Interviewer: What is the target, and where does the binder sit?

Designer: It is a plastid lipid-associated protein/fibrillin domain-containing protein from Guillardia theta. The site is a largely hydrophobic stretch of strands, bordered by polar residues and loops.

Interviewer: The target sequence is: MRSAKESKEKLLDVILKGDEQSPSYLQDITSAIQELSASKCKFDSQTADGEWQLVFQQDSSDSPALQKFTRATEDSGKTFANFDVKEGVFYNKASVLSGVADLQATVKFDTVPGKEERISCDITDARVTIANFLTIPLPLRVKGGWLDFLYLDKDLRVTRGNRGGIFVHVRPIIPAMAIVFLQQLLADSSRLT

The starting design, a 63-residue minibinder with two helices, is: MEINFDFDKMSDEEVEEIFEEIAEGFEEFLKNQGVSDEEALEKAKELKKKLLDYYKKMKKIKQ

Backbone model:
């Protein structure tokens, strides 16, 4: 049995440096996640605060042939979640078509009584920014979402969403926080009416 | 791909295809956040419609 520290190191090594074509790639990731989640995780807002970068995602599927995963080094280096625990929200951001469209959703979160690993996640807004200047608001309110934290420390989080997907985030490898902050600042300053 | 500055260089069909790809990406983005398939598709269709409406408006201004 590997220690939690060893399982974390293995997980990140496989995700960031491993060979996706290796037959053991997904098995090693899944095994490390199972080991990390063996102890019941407690959500801690101070630990979760700030920006996170998605480095691995595994979708839930009824068919193994349809199961998908995403590695950060190919397309998701532009996918981020930014927690603002003071305001009780987080912002999910992603890019489509190599940055032609930037997607953002605002999520209100709260703790769930009786489930220390879970936060409730209600989407309160979404928007799409095209070519870094045109913003299309898409009012979206979706209640009933949740995330379970399978593992959480200062520089790694592993979560399972209400649709069964598994998500692995680390602190940003690329300085995308400055870009996100500037975009939010410009959007706020453009509200003249 | 450049949507807003290159519409003179693109056919309406090419622009629609780009907006469809953006809408499909948005649909997957919402699903990854736990949104149901039905709601994600509905919002993706709304996005595509808004993008096309904006495109038509920009063509009129260009004239």
């Amino acid at each position: 049995m590997r220690s939690a520290k060893e399982s974390k190191e293995k997980l990140l090594d496989v995700i960031l440096k491993g060979d996706e074509q290796s037959p053991s790639y997904l098995q090693d990731i899944t095994s490390a996640i199972q080991e990390l989640s063996a102890s019941k995780c407690k959500f801690d807002s101070q630990t979760a605060d700030g920006e996170w970068q998605l480095v691995f995602q595994q979708d839930s599927s009824d068919s193994p042939a349809l199961q998908k995963f995403t590695r950060a080094t190919e397309d998701s280096g532009k996918t981020f979640a930014n927690f603002d625990v003071k305001e009780g929200v987080f912002y999910n951001k992603a890019s489509v078509l190599s940055g032609v469209a930037d997607l953002q959703a605002t999520v209100k979160f709260d703790t769930v009584p009786g489930k220390e690993e879970r936060i409730s996640c209600d989407i309160t807004d979404a928007r799409v920014t095209i070519a870094n200047f045109l913003t299309i608001p898409l009012p979206l309110r979706v209640k009933g979402g949740w995330l379970d934290f399978l593992y959480l420390d200062k520089d790694l989080r592993v979560t399972r969403g209400n649709r069964g997907g598994i998500f692995v985030h680390v602190r940003p490898i690329i300085p995308a926080m400055a870009i996100v902050f500037l975009q939010q600042l410009l959007a706020d300053s453009s509200r003249l009416t | 791909m450049e949507i807003n500055f290159d519409f003179d260089k693109m056919s309406d069909e090419e622009v629609e295809e780009i907006f469809e790809e953006i809408a499909e990406g948005f649909e997957e983005f919402l699903k990854n956040q736990g949104v149901s398939d039905e709601e994600a598709l509905e919002k993706a269709k709304e996005l595509k419609k808004k993008l096309l409406d904006y495109y038509k408006k920009m063509k009129k201004i260009k004239q």

Designer: Every structure and binding effect we discuss is computed, not measured.

Interviewer: Is the F29S and K50V variant predicted to bind worse?

Designer: Yes, far worse, with no reliable pose. The binder's Phe29, in helix 1, lies across the target's Asn92, Lys93, Ala94, Leu103, Gln104 and Ala105. Small, polar serine probably cannot cover that patch, though replacing Lys50 may contribute.

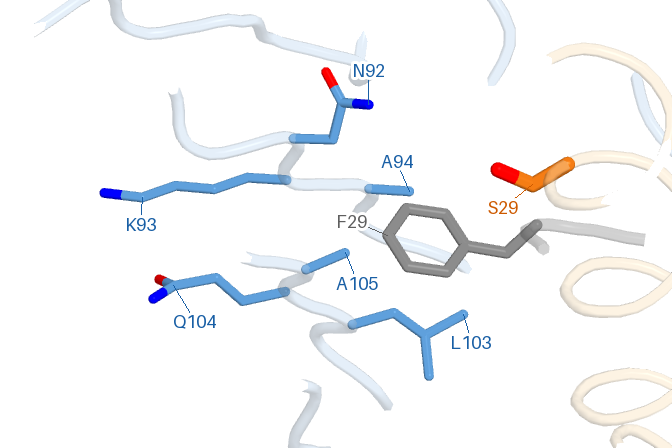
F29S near the target's Ala94 and Leu103, with the old side chain gray, the new one orange and target residues blue. Throughout, dashed lines are the polar contacts of just the one model drawn; the text goes by what most predictions agree on, which may be fewer bonds.

Interviewer: Do I22V and Q33N cost any predicted binding?

Designer: No, it holds. In helix 1, the smaller Val22 keeps the target's Ala101 but loses Leu97 and Ile130. Asn33's amide preserves the hydrogen bond to the target's Asn92. We keep the starting design.

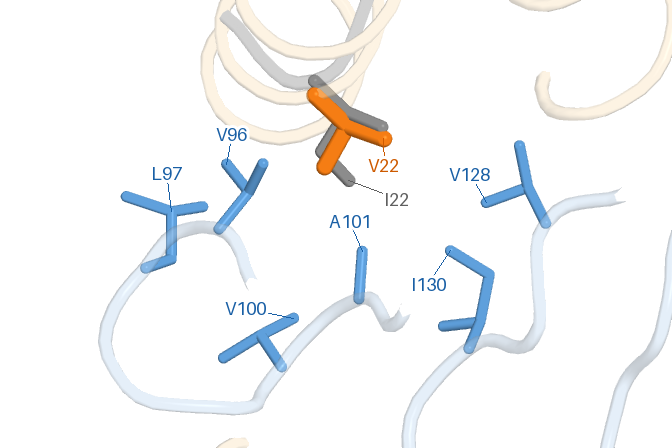
I22V with the target's Leu97, Ala101 and Ile130.

Interviewer: Call E39F with K50Q a predicted gain, loss or neutral.

Designer: Loss. In helix 2, Phe39 adds packing against the target's Leu140 and Val142, while Gln50 keeps Ile136 but drops lysine's hydrogen bond to the Pro137 backbone. The binder's Leu30, Lys43 and Glu46 also lose contacts, perhaps outweighing the new ring.

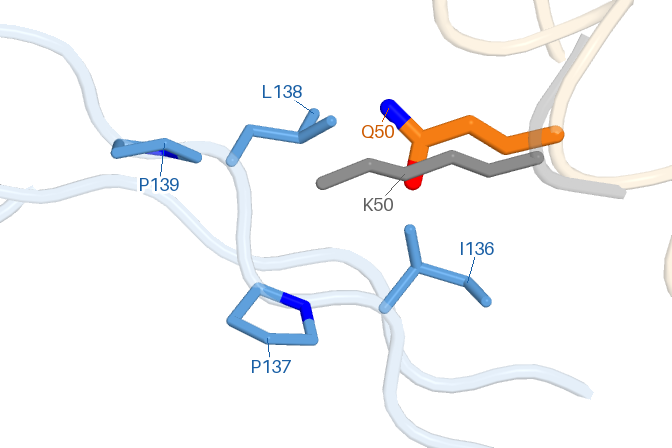
K50Q beside the target's Ile136 and Pro137.

Interviewer: Should we expect F29V with Q33M to bind worse?

Designer: Yes, much worse, with no dependable pose. Valine is hydrophobic but probably too short to replace the ring, and methionine cannot reproduce the amide's hydrogen bond to the target's Asn92. Either could matter.

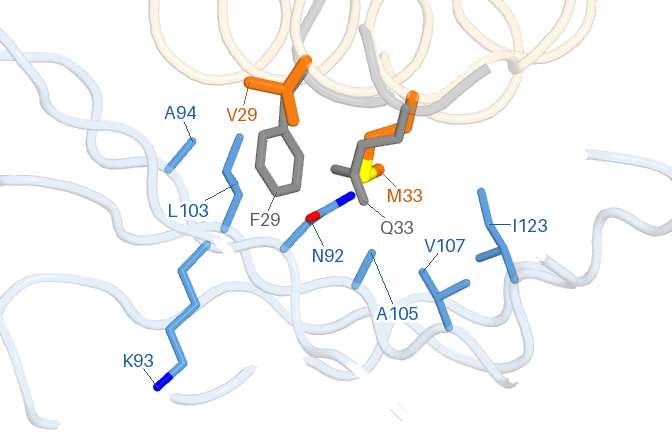
F29V and Q33M near the target's Asn92 and Leu103.

Interviewer: Is there a predicted cost to I18L and V35Y?

Designer: A large one, and the pose becomes uncertain. The binder's Ile18 only grazes the target's Leu97. Val35, in the loop between helices, rests on the target's Val142, its backbone hydrogen-bonding to Arg163. Tyrosine may crowd that turn.

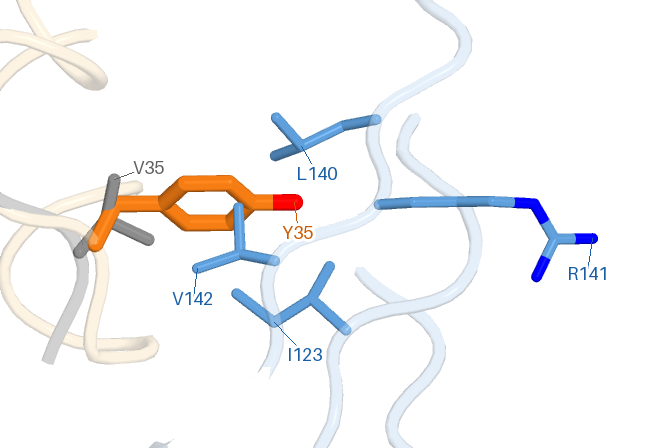
V35Y laid onto the earlier design's pose, near the target's Leu140 and Val142.

Interviewer: Gain, loss or neutral for E21F with F29N?

Designer: A large predicted loss, with no trustworthy pose. The binder's Glu21 touches the target's Leu97, plausible company for phenylalanine. I suspect polar Asn29 more, since it gives up the ring's broad packing.

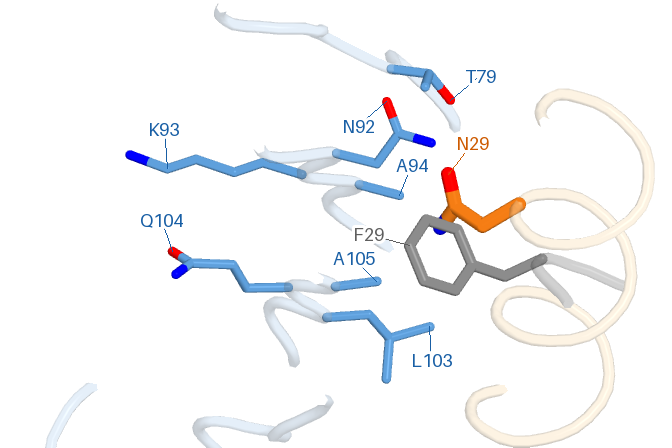
F29N among the target's Asn92, Ala94 and Leu103.

Interviewer: Will M1F with L30K bind worse in the prediction?

Designer: Yes, far worse, without a settled pose. The binder's Met1 has no steady target contact, whereas Leu30, in helix 1, meets the target's Leu140. Putting a charge into that hydrophobic contact is the likelier problem.

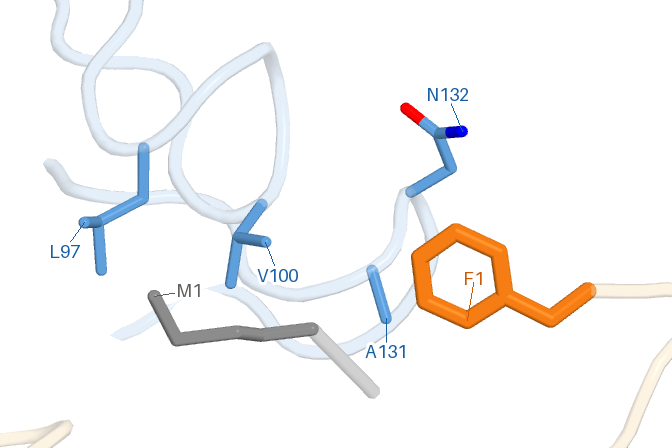
M1F laid onto the earlier design's pose, near the target's Leu97 and Val100.

Interviewer: Do G25S and K43Y cost us predicted binding?

Designer: No, they gain, and this becomes the best design so far. Ser25 packs against the target's Val96, which glycine only brushes, and may steady helix 1. Tyr43, in helix 2, keeps the target's Leu140 but loses lysine's hydrogen bond to the Pro139 backbone. The binder's Glu28 also nears the like-charged target Asp59. Neither edit can be credited alone.

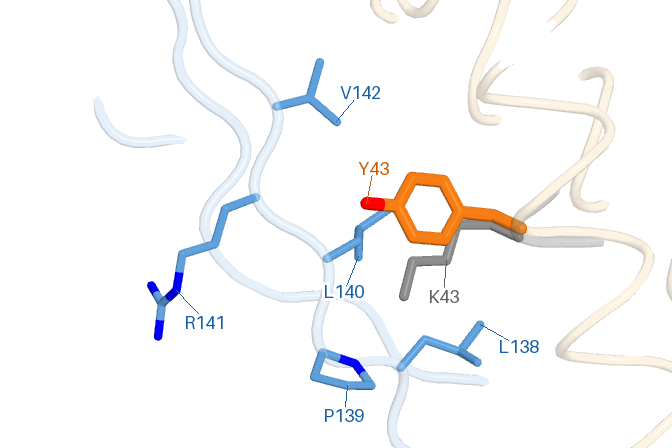
K43Y beside the target's Pro139 and Leu140.

Interviewer: How would you label E21Q with F26Y?

Designer: A predicted loss against the new best design so far. In helix 1, Gln21 still touches the target's Leu97, and Tyr26 keeps Leu103, Ala126, Val128 and Leu138. That pocket may disfavor a hydroxyl, though the binder's Phe5 also loses the target's Val100.

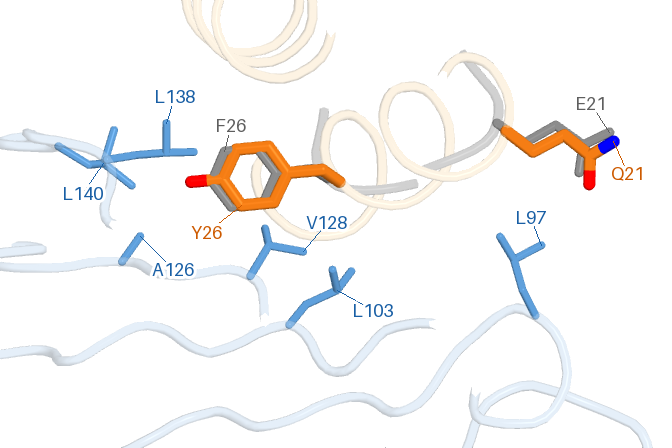
F26Y and E21Q with the target's Leu97, Leu103, Val128 and Leu138.

Interviewer: Is the F29L and V35A variant expected to bind worse?

Designer: Yes, worse. Leu29 keeps the target's Asn92, Leu103 and Gln104 but misses Ala94 and Ala105, suggesting it only partly replaces the ring. Ala35 retains valine's contacts, although neighboring Gly34 loses its backbone hydrogen bond to the target's Asn162.

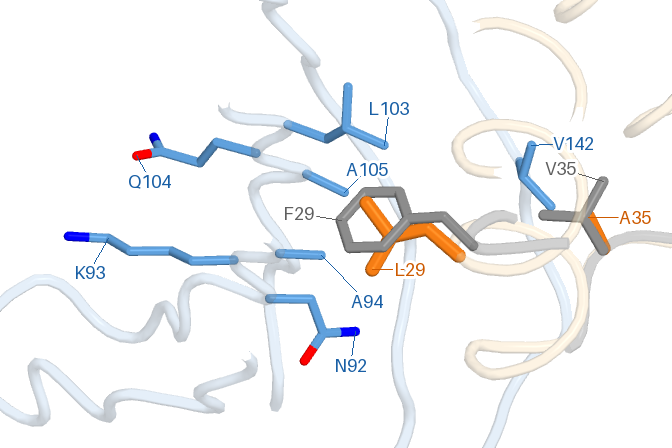
F29L and V35A with the target's Ala94, Leu103, Ala105 and Val142.

Interviewer: Do we give up anything with N32D and Y43G?

Designer: No, predicted binding holds. Asp32, in helix 1, keeps the hydrogen bond to the target's Gln57 and touches Phe167. Gly43 loses the target's Leu140, so the tyrosine ring seems dispensable, unless other contacts compensate. Neither edit is kept.

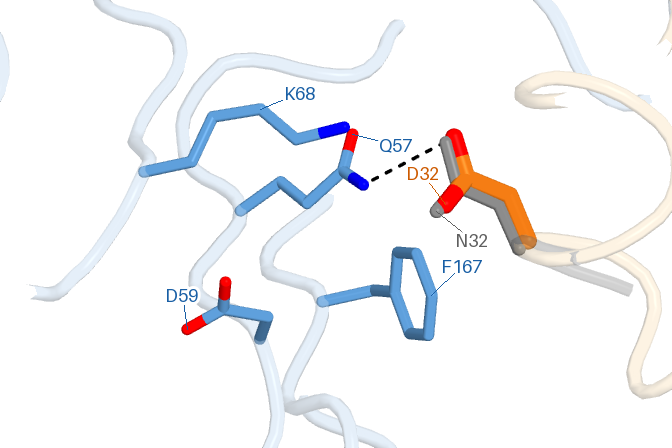
N32D with the target's Gln57, Asp59 and Phe167.

Interviewer: Label F7P with M58K as gain, loss or neutral.

Designer: A predicted gain, and both edits join the best design so far. Position 7, in the binder's opening loop, has no steady target contact before or after, and Lys58, in helix 2, just grazes the target's Phe133. But the binder's Met1 gains a backbone hydrogen bond to the target's Ser98, Ile3 reaches Leu97, and Phe5 reaches Ile130. Proline may help shape that loop, though its effect isn't isolated.

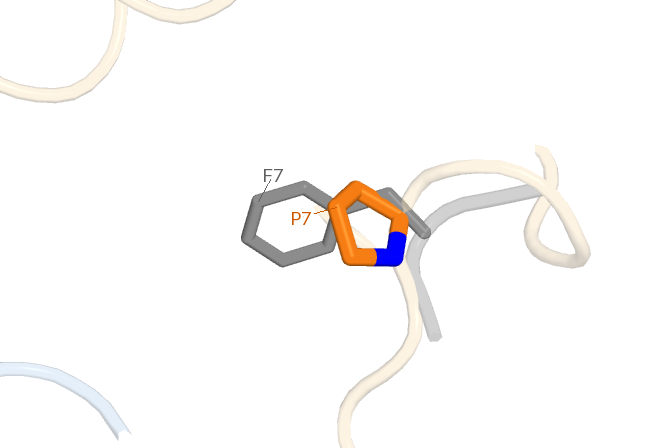
F7P, with no target residue close enough to be drawn.

Interviewer: Are K45E and L51M predicted to weaken binding?

Designer: No, it stays about equal, and neither is kept. In helix 2, position 45 has no steady target contact with either charge. Met51, hydrophobic like leucine, preserves packing against the target's Ile130 and Ile136.

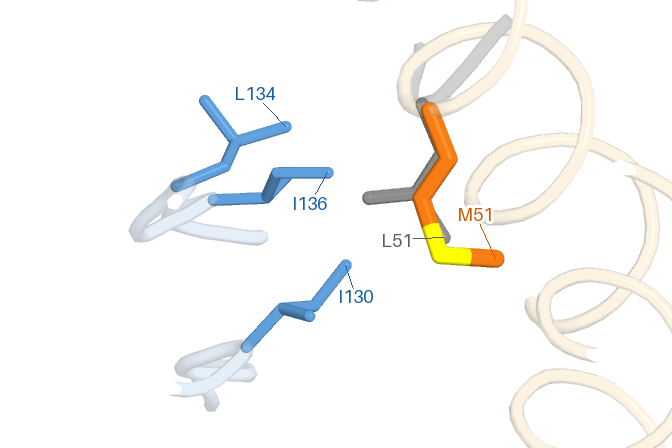
L51M with the target's Ile130, Leu134 and Ile136.

Interviewer: Does E2N with K45E cost anything?

Designer: No predicted cost, and the best design so far stands. Either side chain at binder position 2 only skims the target's Ser98, and Glu45 again stays out of the interface.

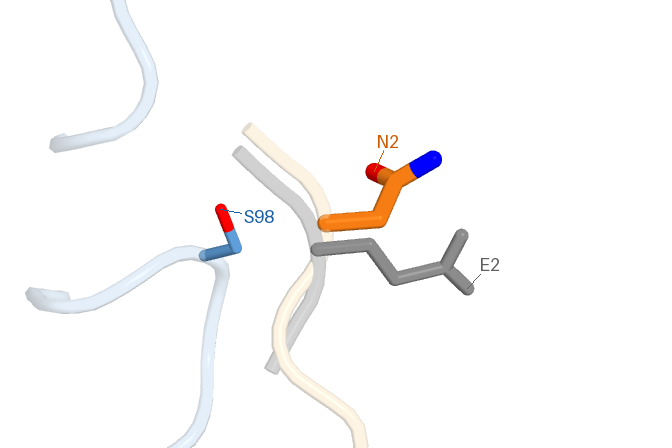
E2N beside the target's Ser98.

Interviewer: Which label fits E21M with N32D?

Designer: Neutral in the prediction, so neither is adopted. Met21 touches the target's Leu97, as glutamate does. Asp32 keeps asparagine's contacts with the target's Gln57 and Phe167, and its charge near Asp59 brings no evident penalty.

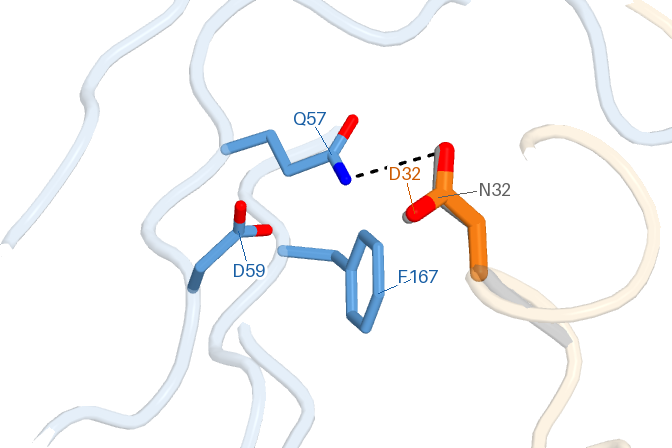
N32D near the target's Gln57, Asp59 and Phe167.

Interviewer: Is M1N with Q33N expected to bind worse?

Designer: No, about equally, and neither is kept. Asn1 loses the backbone hydrogen bond to the target's Ser98, suggesting that bond matters little. Asn33 again holds the target's Asn92.

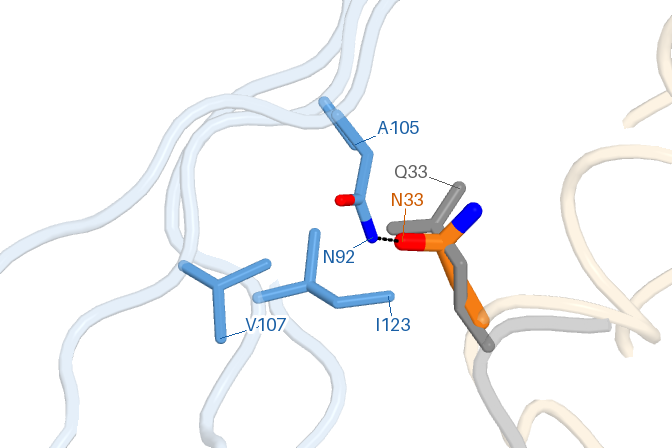
Q33N with the target's Asn92, Ala105, Val107 and Ile123.

Interviewer: Which design is best overall?

Designer: The one carrying G25S, K43Y, F7P and M58K, predicted to bind far better than the start, with a confident interface: MEINFDPDKMSDEEVEEIFEEIAESFEEFLKNQGVSDEEALEYAKELKKKLLDYYKKKKKIKQ

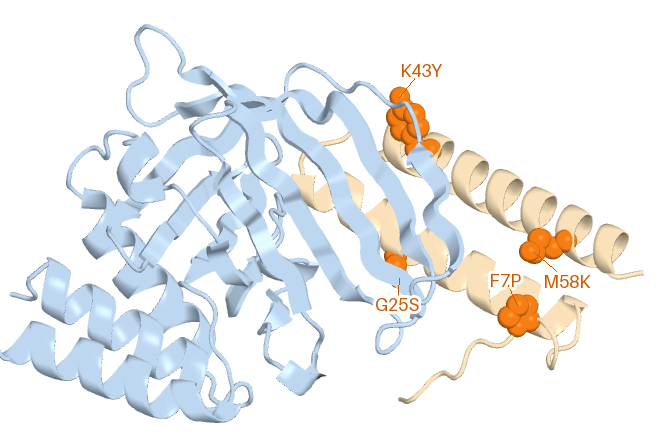
The final complex, target pale blue and binder pale orange, with side chains that differ from the start as orange spheres.

Interviewer: What does this target want from a binder?

Designer: The predictions favor broad hydrophobic coverage of its strands. Phe29 has the strongest case, since every variant replacing it fares worse, although always alongside another edit. The binder's Phe26, Ile22, Leu47 and Leu51 extend that coverage, with valine tolerated at 22 and methionine at 51.

Around the edge, they favor hydrogen-bonding side chains at 32 and 33 for the target's Gln57 and Asn92, a compact residue at 35, and Asp37's salt bridge to the target's Arg163. Ser25 with Tyr43 helps, as does Pro7 with Lys58, which accompanies closer packing of the opening loop.

With the same caution about paired edits, they argue against shrinking Phe29, adding a hydroxyl at 26, putting charge at 30 or bulk at 35, and replacing Lys50.